# Editing an antibody Fv against UPF0125 protein CGU29_11225

The target was UPF0125 protein CGU29_11225 from Pseudomonadota.

Target sequence: MKIEVIYAGRQRQAIVAVNVEDDASIEAAIRKSGILQQFPEIDLASQKVGIFGKPKPLDTLLKAGDRIEIYRPAMAGARKRSGGDEADSE

Starting Fv, numbered sequentially along each chain: VH: EVQLVESGGGLVQPGRSLRLSCAASGFTFSDNNMHWARQVPGKGLEWVSGIQSEGGSTEYADSVKGRFAMSRDNAKNSLYLEMNSLRTEDTALYYCAKEILVTTNSLQYGLDVWGQGTTVTVSS VL: DIQMTQSPSSLSASVGDRVTITCRASQSVLILLSWYQQKPGKAPKLLINSISNLQSGVPPWFSGSGSGTDFTLTISSLQPEDFATYYCQQSRLRRWTFGQGTKVEIK

Computed backbone of the complex, before any changes:
Amino acid sequence: MKIEVIYAGRQRQAIVAVNVEDDASIEAAIRKSGILQQFPEIDLASQKVGIFGKPKPLDTLLKAGDRIEIYRPAMAGARKRSGGDEADSE
Amino acid sequence: EVQLVESGGGLVQPGRSLRLSCAASGFTFSDNNMHWARQVPGKGLEWVSGIQSEGGSTEYADSVKGRFAMSRDNAKNSLYLEMNSLRTEDTALYYCAKEILVTTNSLQYGLDVWGQGTTVTVSS
Amino acid sequence: DIQMTQSPSSLSASVGDRVTITCRASQSVLILLSWYQQKPGKAPKLLINSISNLQSGVPPWFSGSGSGTDFTLTISSLQPEDFATYYCQQSRLRRWTFGQGTKVEIK
Repeated sequence: MKIEVIYAGRQRQAIVAVNVEDDASIEAAIRKSGILQQFPEIDLASQKVGIFGKPKPLDTLLKAGDRIEIYRPAMAGARKRSGGDEADSE
Repeated sequence: EVQLVESGGGLVQPGRSLRLSCAASGFTFSDNNMHWARQVPGKGLEWVSGIQSEGGSTEYADSVKGRFAMSRDNAKNSLYLEMNSLRTEDTALYYCAKEILVTTNSLQYGLDVWGQGTTVTVSS
Repeated sequence: DIQMTQSPSSLSASVGDRVTITCRASQSVLILLSWYQQKPGKAPKLLINSISNLQSGVPPWFSGSGSGTDFTLTISSLQPEDFATYYCQQSRLRRWTFGQGTKVEIK
């Protein structure tokens, strides 16, 4: 099945397509997509991921036509001061 | 070369049903996500529904969910919109539209091919 | 759902003017923001996707910019053929939404 992966960094953004097995997880699709090699700054241990704007665990099983979103790291504390800047990353 | 042609519009009374069709040509229909959009004359565009190429999953605008049913027939290169319990607010020009096929490292999204539309008038 | 709000709703400008149209999303749409042009009696035409990516055949005096929730379509030198209504549209969520449109009239 074809899955799309979007990286939503502050300065760099990319969209890639990847074909995965029907029982693939979010993590499996991200790793197969090549996006981690293209953007070495991505660290799945510290960065949230989601599907169509909803945060999801890395072991979430995918459905055909899903688009995975890789979010930038959250900025602790800045949310209360700047109002919503980190909230719009999803 | 790429074409979408809508049909099935007309004048109907509130509460009645219509089925719209869209004939596609010039591209591999089965590879593309497809959409319906509508426009009240003199007003803005409204997205109505989408259907995925794989799995046939559908999504609808809140204003039509539960009343409209979108489907596709890949063997006939055809897209359908079954409109039930029609309301005067559904009066519009209805467009069939093709979503861009995302490939490797493409920054390509959106509705790149549109039909000319078919008019639905819901009136007493 | 994500609401898309355009400003202004309409404007009048002369040939050669620089025109800017803004689009604000009620929540982040990442880079999944497109602009469409619609001339009277015609179907919409995709101009720009992914904020700033011009489609083939779109004149070079069109550009797009912005990020997250705030986006701008710029016509650097308005031409007579650019009289049209312009729509922004988000494709981040499963339910897509258009802005209400901006009508550009030639003075």

Every structure and outcome here came from computation, and none from experiment.

## Heavy-chain Q108N

The predicted binding of Q108N was about equal to that of the incumbent, here the starting design. Neither amide held a steady target contact from this CDR-H3 position, so shortening it probably cost nothing.

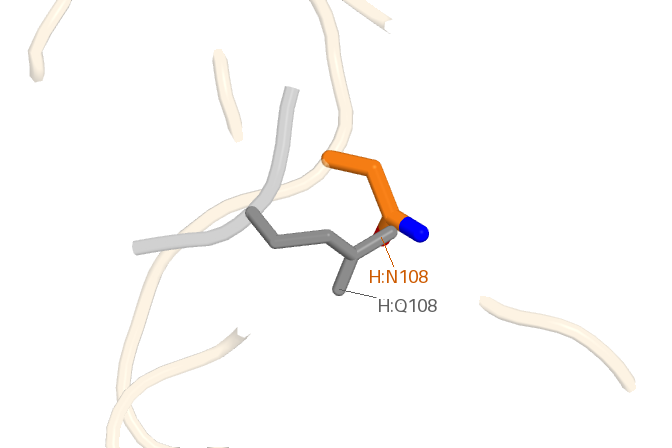
Heavy-chain Q108N, with no target residue near enough to draw; close-ups show old side chains in gray, new ones in orange and target residues in blue. Dashes in these pictures mark polar contacts in a single prediction; the description keeps to bonds found in a majority of the models.

## Light-chain R92K

R92K was predicted to be strongly affinity-reducing. In CDR-L3, arginine had made a backbone hydrogen bond to target R67 and a salt bridge with target E69. Lysine kept the charge but gave no reliable pose, suggesting that arginine's reach and forked guanidinium group mattered.

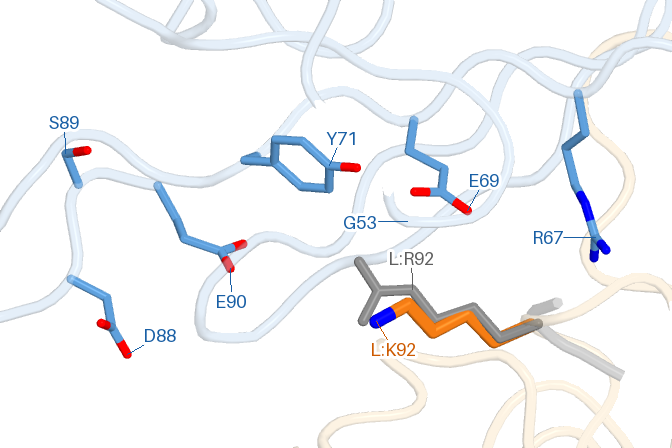
Light-chain R92K near target R67, E69 and Y71.

## Heavy-chain Y109W

Were the binder to take on Y109W, the predicted result would be weaker binding. This CDR-H3 tyrosine had hydrogen-bonded to target E4 and rested against target I15; tryptophan kept only the latter contact. Target I15 also gained heavy-chain V102 as a partner and lost light-chain I31, so the larger ring may have crowded its neighbours.

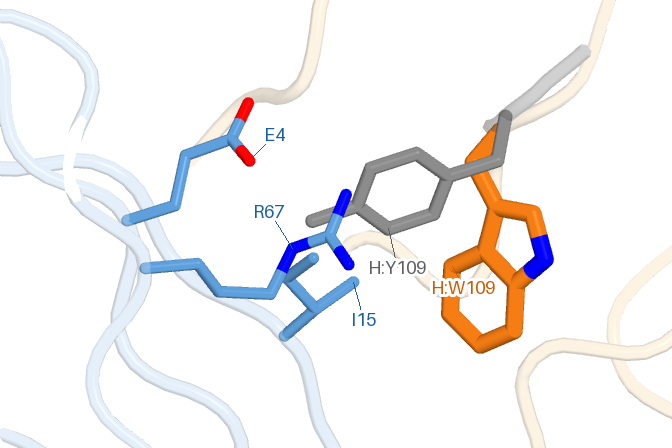
Heavy-chain Y109W with target E4, I15 and R67.

## Heavy-chain V102E/N105F and light-chain R94L

One would expect this variant to bind far more weakly than the incumbent, and it could not be placed confidently. Heavy-chain V102 had bonded through its backbone to target K2 and lain against target E4, where a glutamate risked repulsion. Heavy-chain N105 had only grazed the target. Light-chain R94 had formed a salt bridge with target D66, which leucine could not do. No single edit could be blamed.

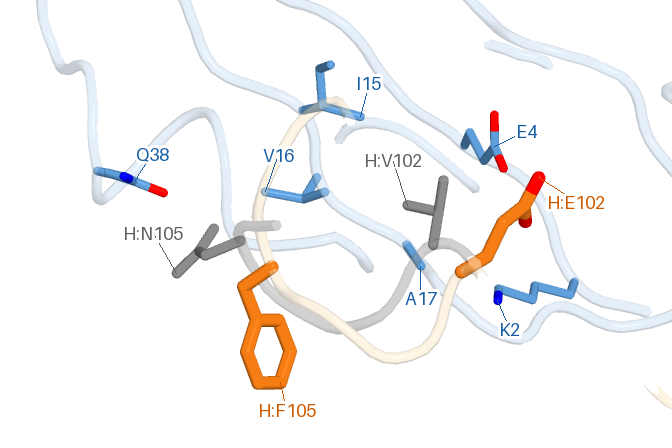
Heavy-chain V102E/N105F, laid onto the earlier pose, with target K2, E4, I15, V16 and Q38.

## Light-chain I31M

The modelled interface of I31M was about as good as the incumbent's. In CDR-L1, isoleucine had touched target I6, Q13 and I15. Flexible methionine kept the first two and traded I15 for target A8 and A14, apparently an even exchange.

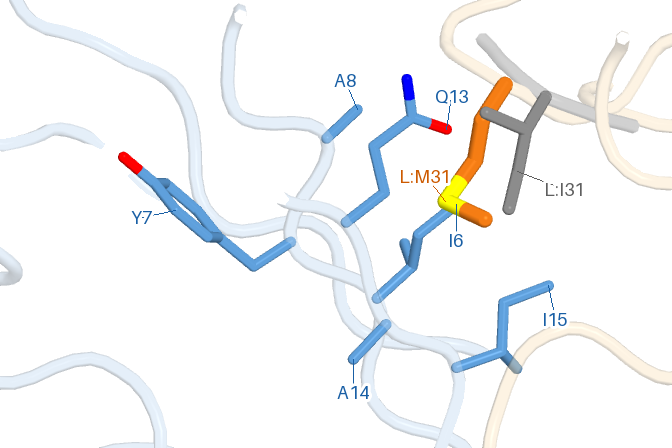
Light-chain I31M among target I6, A8, Q13, A14 and I15.

## Heavy-chain Q52N

Q52N was predicted to be affinity-enhancing and became the incumbent. The CDR-H2 glutamine had pressed against target G65, whereas asparagine only brushed that loop at A64 and G65. Meanwhile heavy-chain V102 gained packing with target I15 and V16. The shorter side chain may have let the binder settle better against that strand.

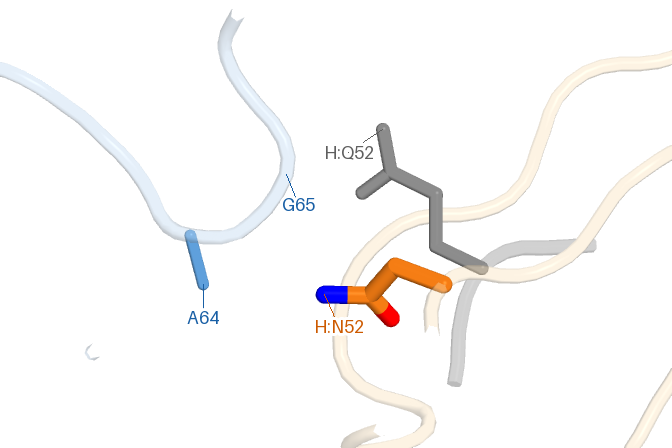
Heavy-chain Q52N beside target A64 and G65.

## Light-chain L93N

With L93N, the binder would suffer a large predicted loss of binding, and no dependable pose emerged. The leucine had made only glancing contact with target F52 and G53, too little to explain this. It may have helped shape CDR-L3 between light-chain R92 and R94.

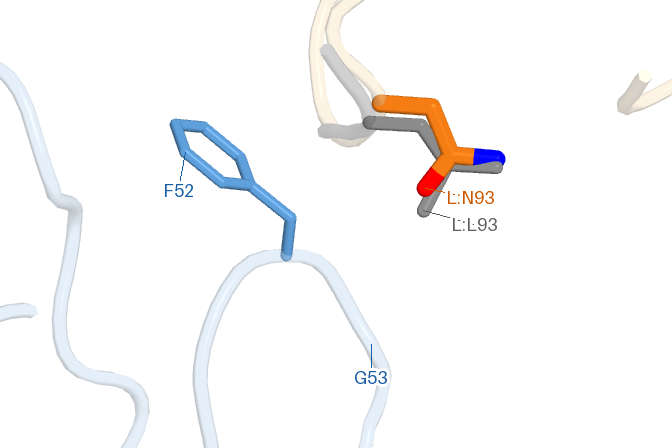
Light-chain L93N near target F52 and G53.

## Light-chain I31F

One would expect the I31F variant to bind more tightly, and it became the incumbent. Phenylalanine kept target I6 and Q13 and exchanged I15 for A8. Its flat, rigid ring plausibly covered this largely nonpolar strand surface better.

Elsewhere, heavy-chain E54 gained a hydrogen bond to the backbone of target K2. Heavy-chain N105 and Y109 lost theirs to target Q38 and E4, and heavy-chain L107 left target A14, so the gain came despite fewer hydrogen bonds.

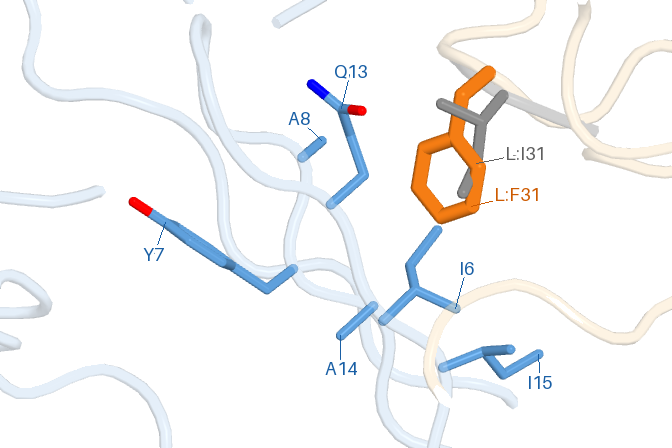
Light-chain I31F among target I6, A8, Q13 and I15.

## Heavy-chain N105V/Y109T and light-chain W96Q

This variant's predicted interface was better than the incumbent's, and all three edits were carried forward. Heavy-chain N105 had scarcely reached target I15, but valine nestled against target V16, Q38 and F39, a mostly nonpolar patch suited to it. Heavy-chain T109 kept the packing with target I15 while giving up tyrosine's hydrogen bond, by then to target R67.

Light-chain position 96 had no steady contact before or after, and light-chain F31 added target A14. The valine offered the most visible explanation, but no variant isolated it.

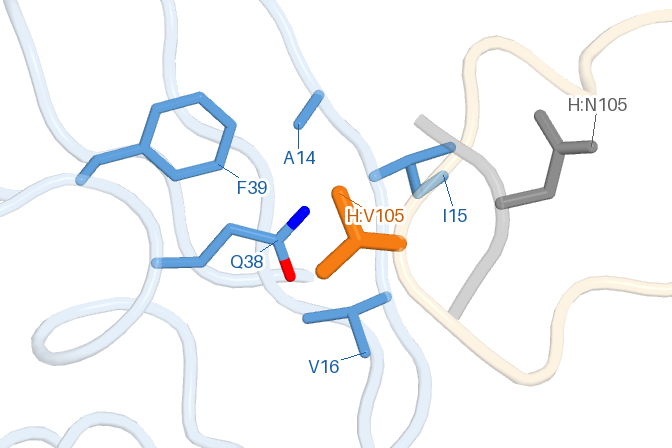
Heavy-chain N105V with target I15, V16, Q38 and F39.

## Heavy-chain S53T/V102Q and light-chain S91R

This combination was predicted to be affinity-reducing. Heavy-chain V102 had spanned target I15, V16 and A17, but polar glutamine kept only I15, and heavy-chain T103 lost its backbone pairing with target A17. Light-chain R91 retained the backbone hydrogen bond to target R67 while bringing a like charge close to it. Either edit could have hurt. Heavy-chain position 53 stayed at the fringe of target K2.

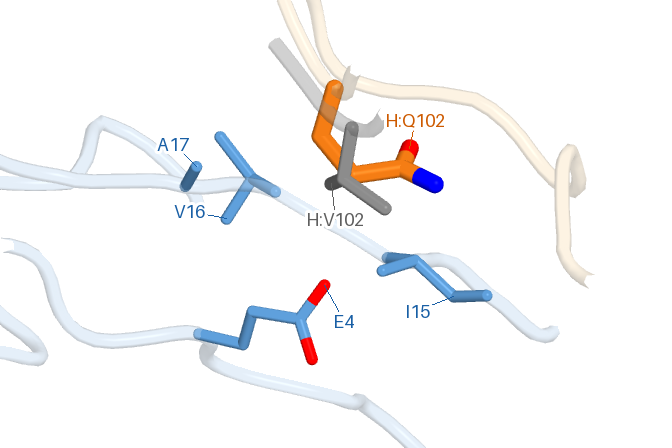
Heavy-chain V102Q with target I15, V16 and A17.

## Light-chain F31I

Were the binder to revert through F31I, the predicted result would be much weaker binding. Phenylalanine had covered target I6, A8, Q13 and A14; isoleucine reached only Q13 and I15. The loss exceeded the earlier gain, perhaps because the interface now relied more on the ring.

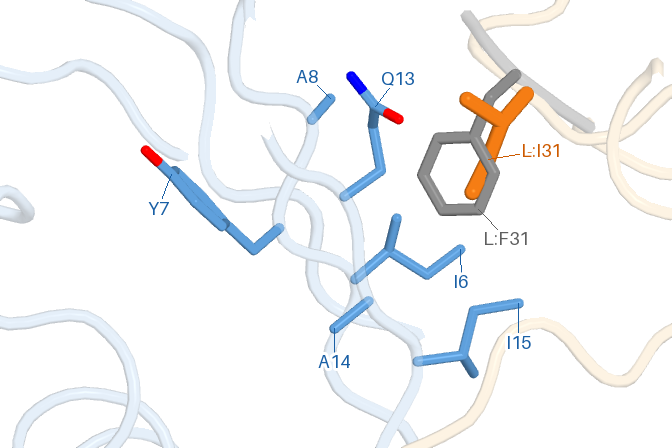
Light-chain F31I among target I6, A8, Q13, A14 and I15.

## Heavy-chain S57H

One would expect S57H to bind about as tightly as the incumbent, which stayed in place. The CDR-H2 serine had skimmed target A64 and G65, and histidine skimmed only A64. This edge position apparently had room for a ring but little use for one.

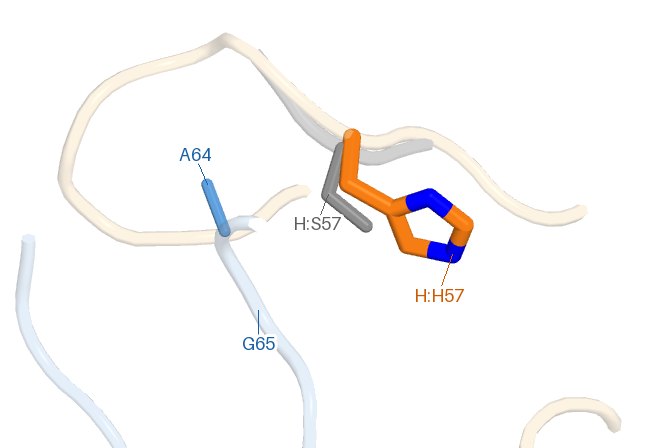
Heavy-chain S57H beside target A64 and G65.

## Heavy-chain S57T and light-chain S91P/R94Y

The predicted interface was far worse than the incumbent's, with no trustworthy pose. Light-chain R94 had leaned on target F52 and paired with target D66, and tyrosine could not supply that charge. Proline at light-chain 91 could have distorted the backbone that bonded to target R67. Heavy-chain S57T, at a peripheral site, seemed the least likely cause, though the edits were not separated.

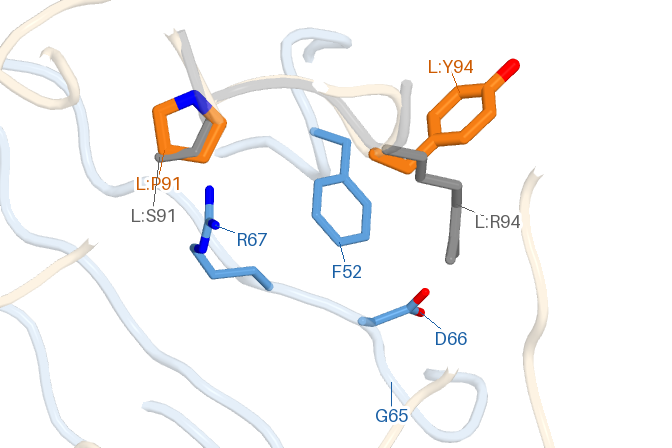
Light-chain S91P/R94Y, laid onto the earlier pose, with target F52, D66 and R67.

## Light-chain S28D

S28D was predicted to be roughly affinity-neutral. The CDR-L1 serine had touched target E90, the last residue of the sequence, while aspartate held no steady contact. Like charges may have kept them apart, at little apparent cost.

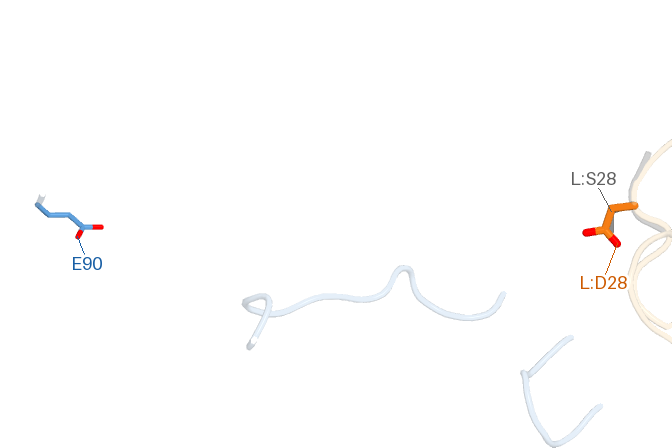
Light-chain S28D near target E90.

## Heavy-chain N33T/N52D and light-chain S91Y

Adopting these edits would bring a predicted loss of binding. Heavy-chain position 33 lost a faint contact with target E4, heavy-chain D52 still brushed target A64 and G65, and light-chain Y91 kept the backbone bond to target R67. The clearer changes lay elsewhere: heavy-chain D31 and T103 lost backbone hydrogen bonds to target K2 and A17. The heavy chain may have shifted, but the contacts did not reveal which edit was responsible.

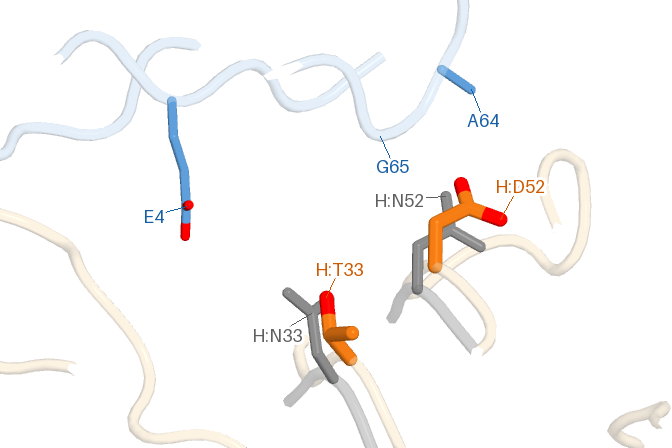
Heavy-chain N33T/N52D with target E4, A64 and G65.

## Light-chain S28H

One would expect S28H to bind about as well as the incumbent. Histidine kept serine's contact with target E90, and light-chain L32 gained packing with target R67, yet the incumbent stood. Keeping or losing the target's tail seemed to matter little.

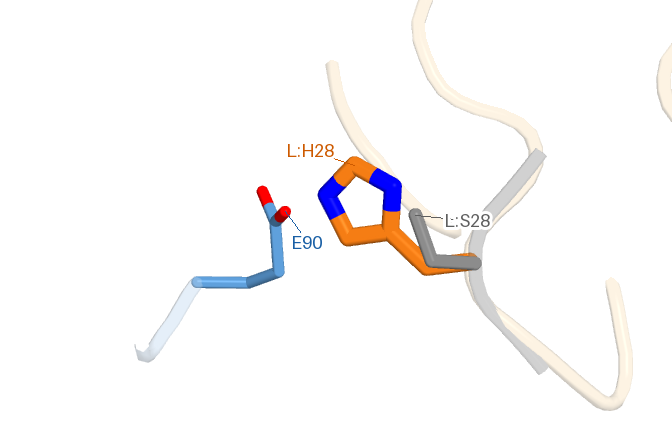
Light-chain S28H near target E90.

## Light-chain L30W

The modelled interface of L30W was far worse than the incumbent's. The CDR-L1 leucine had sat against target A8 and E69, and tryptophan added target I6 and Y71. However, light-chain R92 lost its backbone bond to target R67 and its packing with E69. The bulky ring probably displaced that arginine, outweighing the extra contacts.

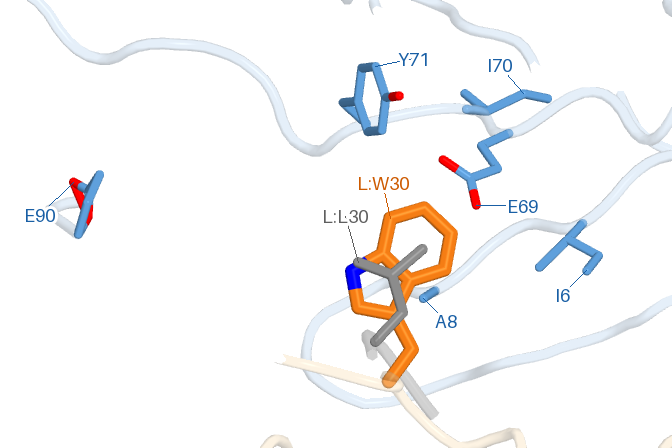
Light-chain L30W among target I6, A8, E69 and Y71.

## The final design

The best design carried heavy-chain Q52N/N105V/Y109T and light-chain I31F/W96Q. It was predicted to bind far better than the start, with a confidently modelled interface.

Final sequence: VH: EVQLVESGGGLVQPGRSLRLSCAASGFTFSDNNMHWARQVPGKGLEWVSGINSEGGSTEYADSVKGRFAMSRDNAKNSLYLEMNSLRTEDTALYYCAKEILVTTVSLQTGLDVWGQGTTVTVSS VL: DIQMTQSPSSLSASVGDRVTITCRASQSVLFLLSWYQQKPGKAPKLLINSISNLQSGVPPWFSGSGSGTDFTLTISSLQPEDFATYYCQQSRLRRQTFGQGTKVEIK

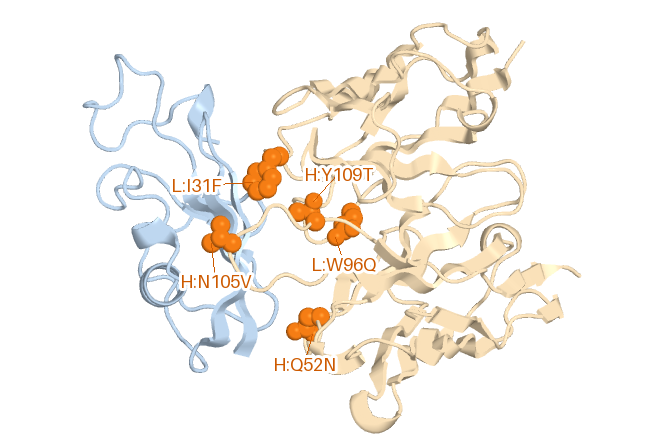
The final complex, with the target pale blue, the binder pale orange and side chains differing from the start as orange spheres.

## What this target wants

The predictions favored nonpolar cover for the target's strands. Phenylalanine suited light-chain 31, over target I6, A8, Q13 and A14, with leucine beside it at light-chain 30. The best design placed compact valines at heavy-chain 102 and 105, along target I15 to A17 and against Q38 and F39, while heavy-chain T103 and S106 paired backbone to backbone with that strand. At heavy-chain 52, asparagine was preferred to glutamine.

The predictions also favored an intact CDR-L3: light-chain R92 for target E69 and R67, L93 beside it, and probably R94 for target D66 and S91 next to R67, although those last two were changed only in combinations. They argued against tryptophan at light-chain 30 or heavy-chain 109, lysine at light-chain 92 and asparagine at light-chain 93. The single edits at heavy-chain 57 and 108 and light-chain 28 made little predicted difference.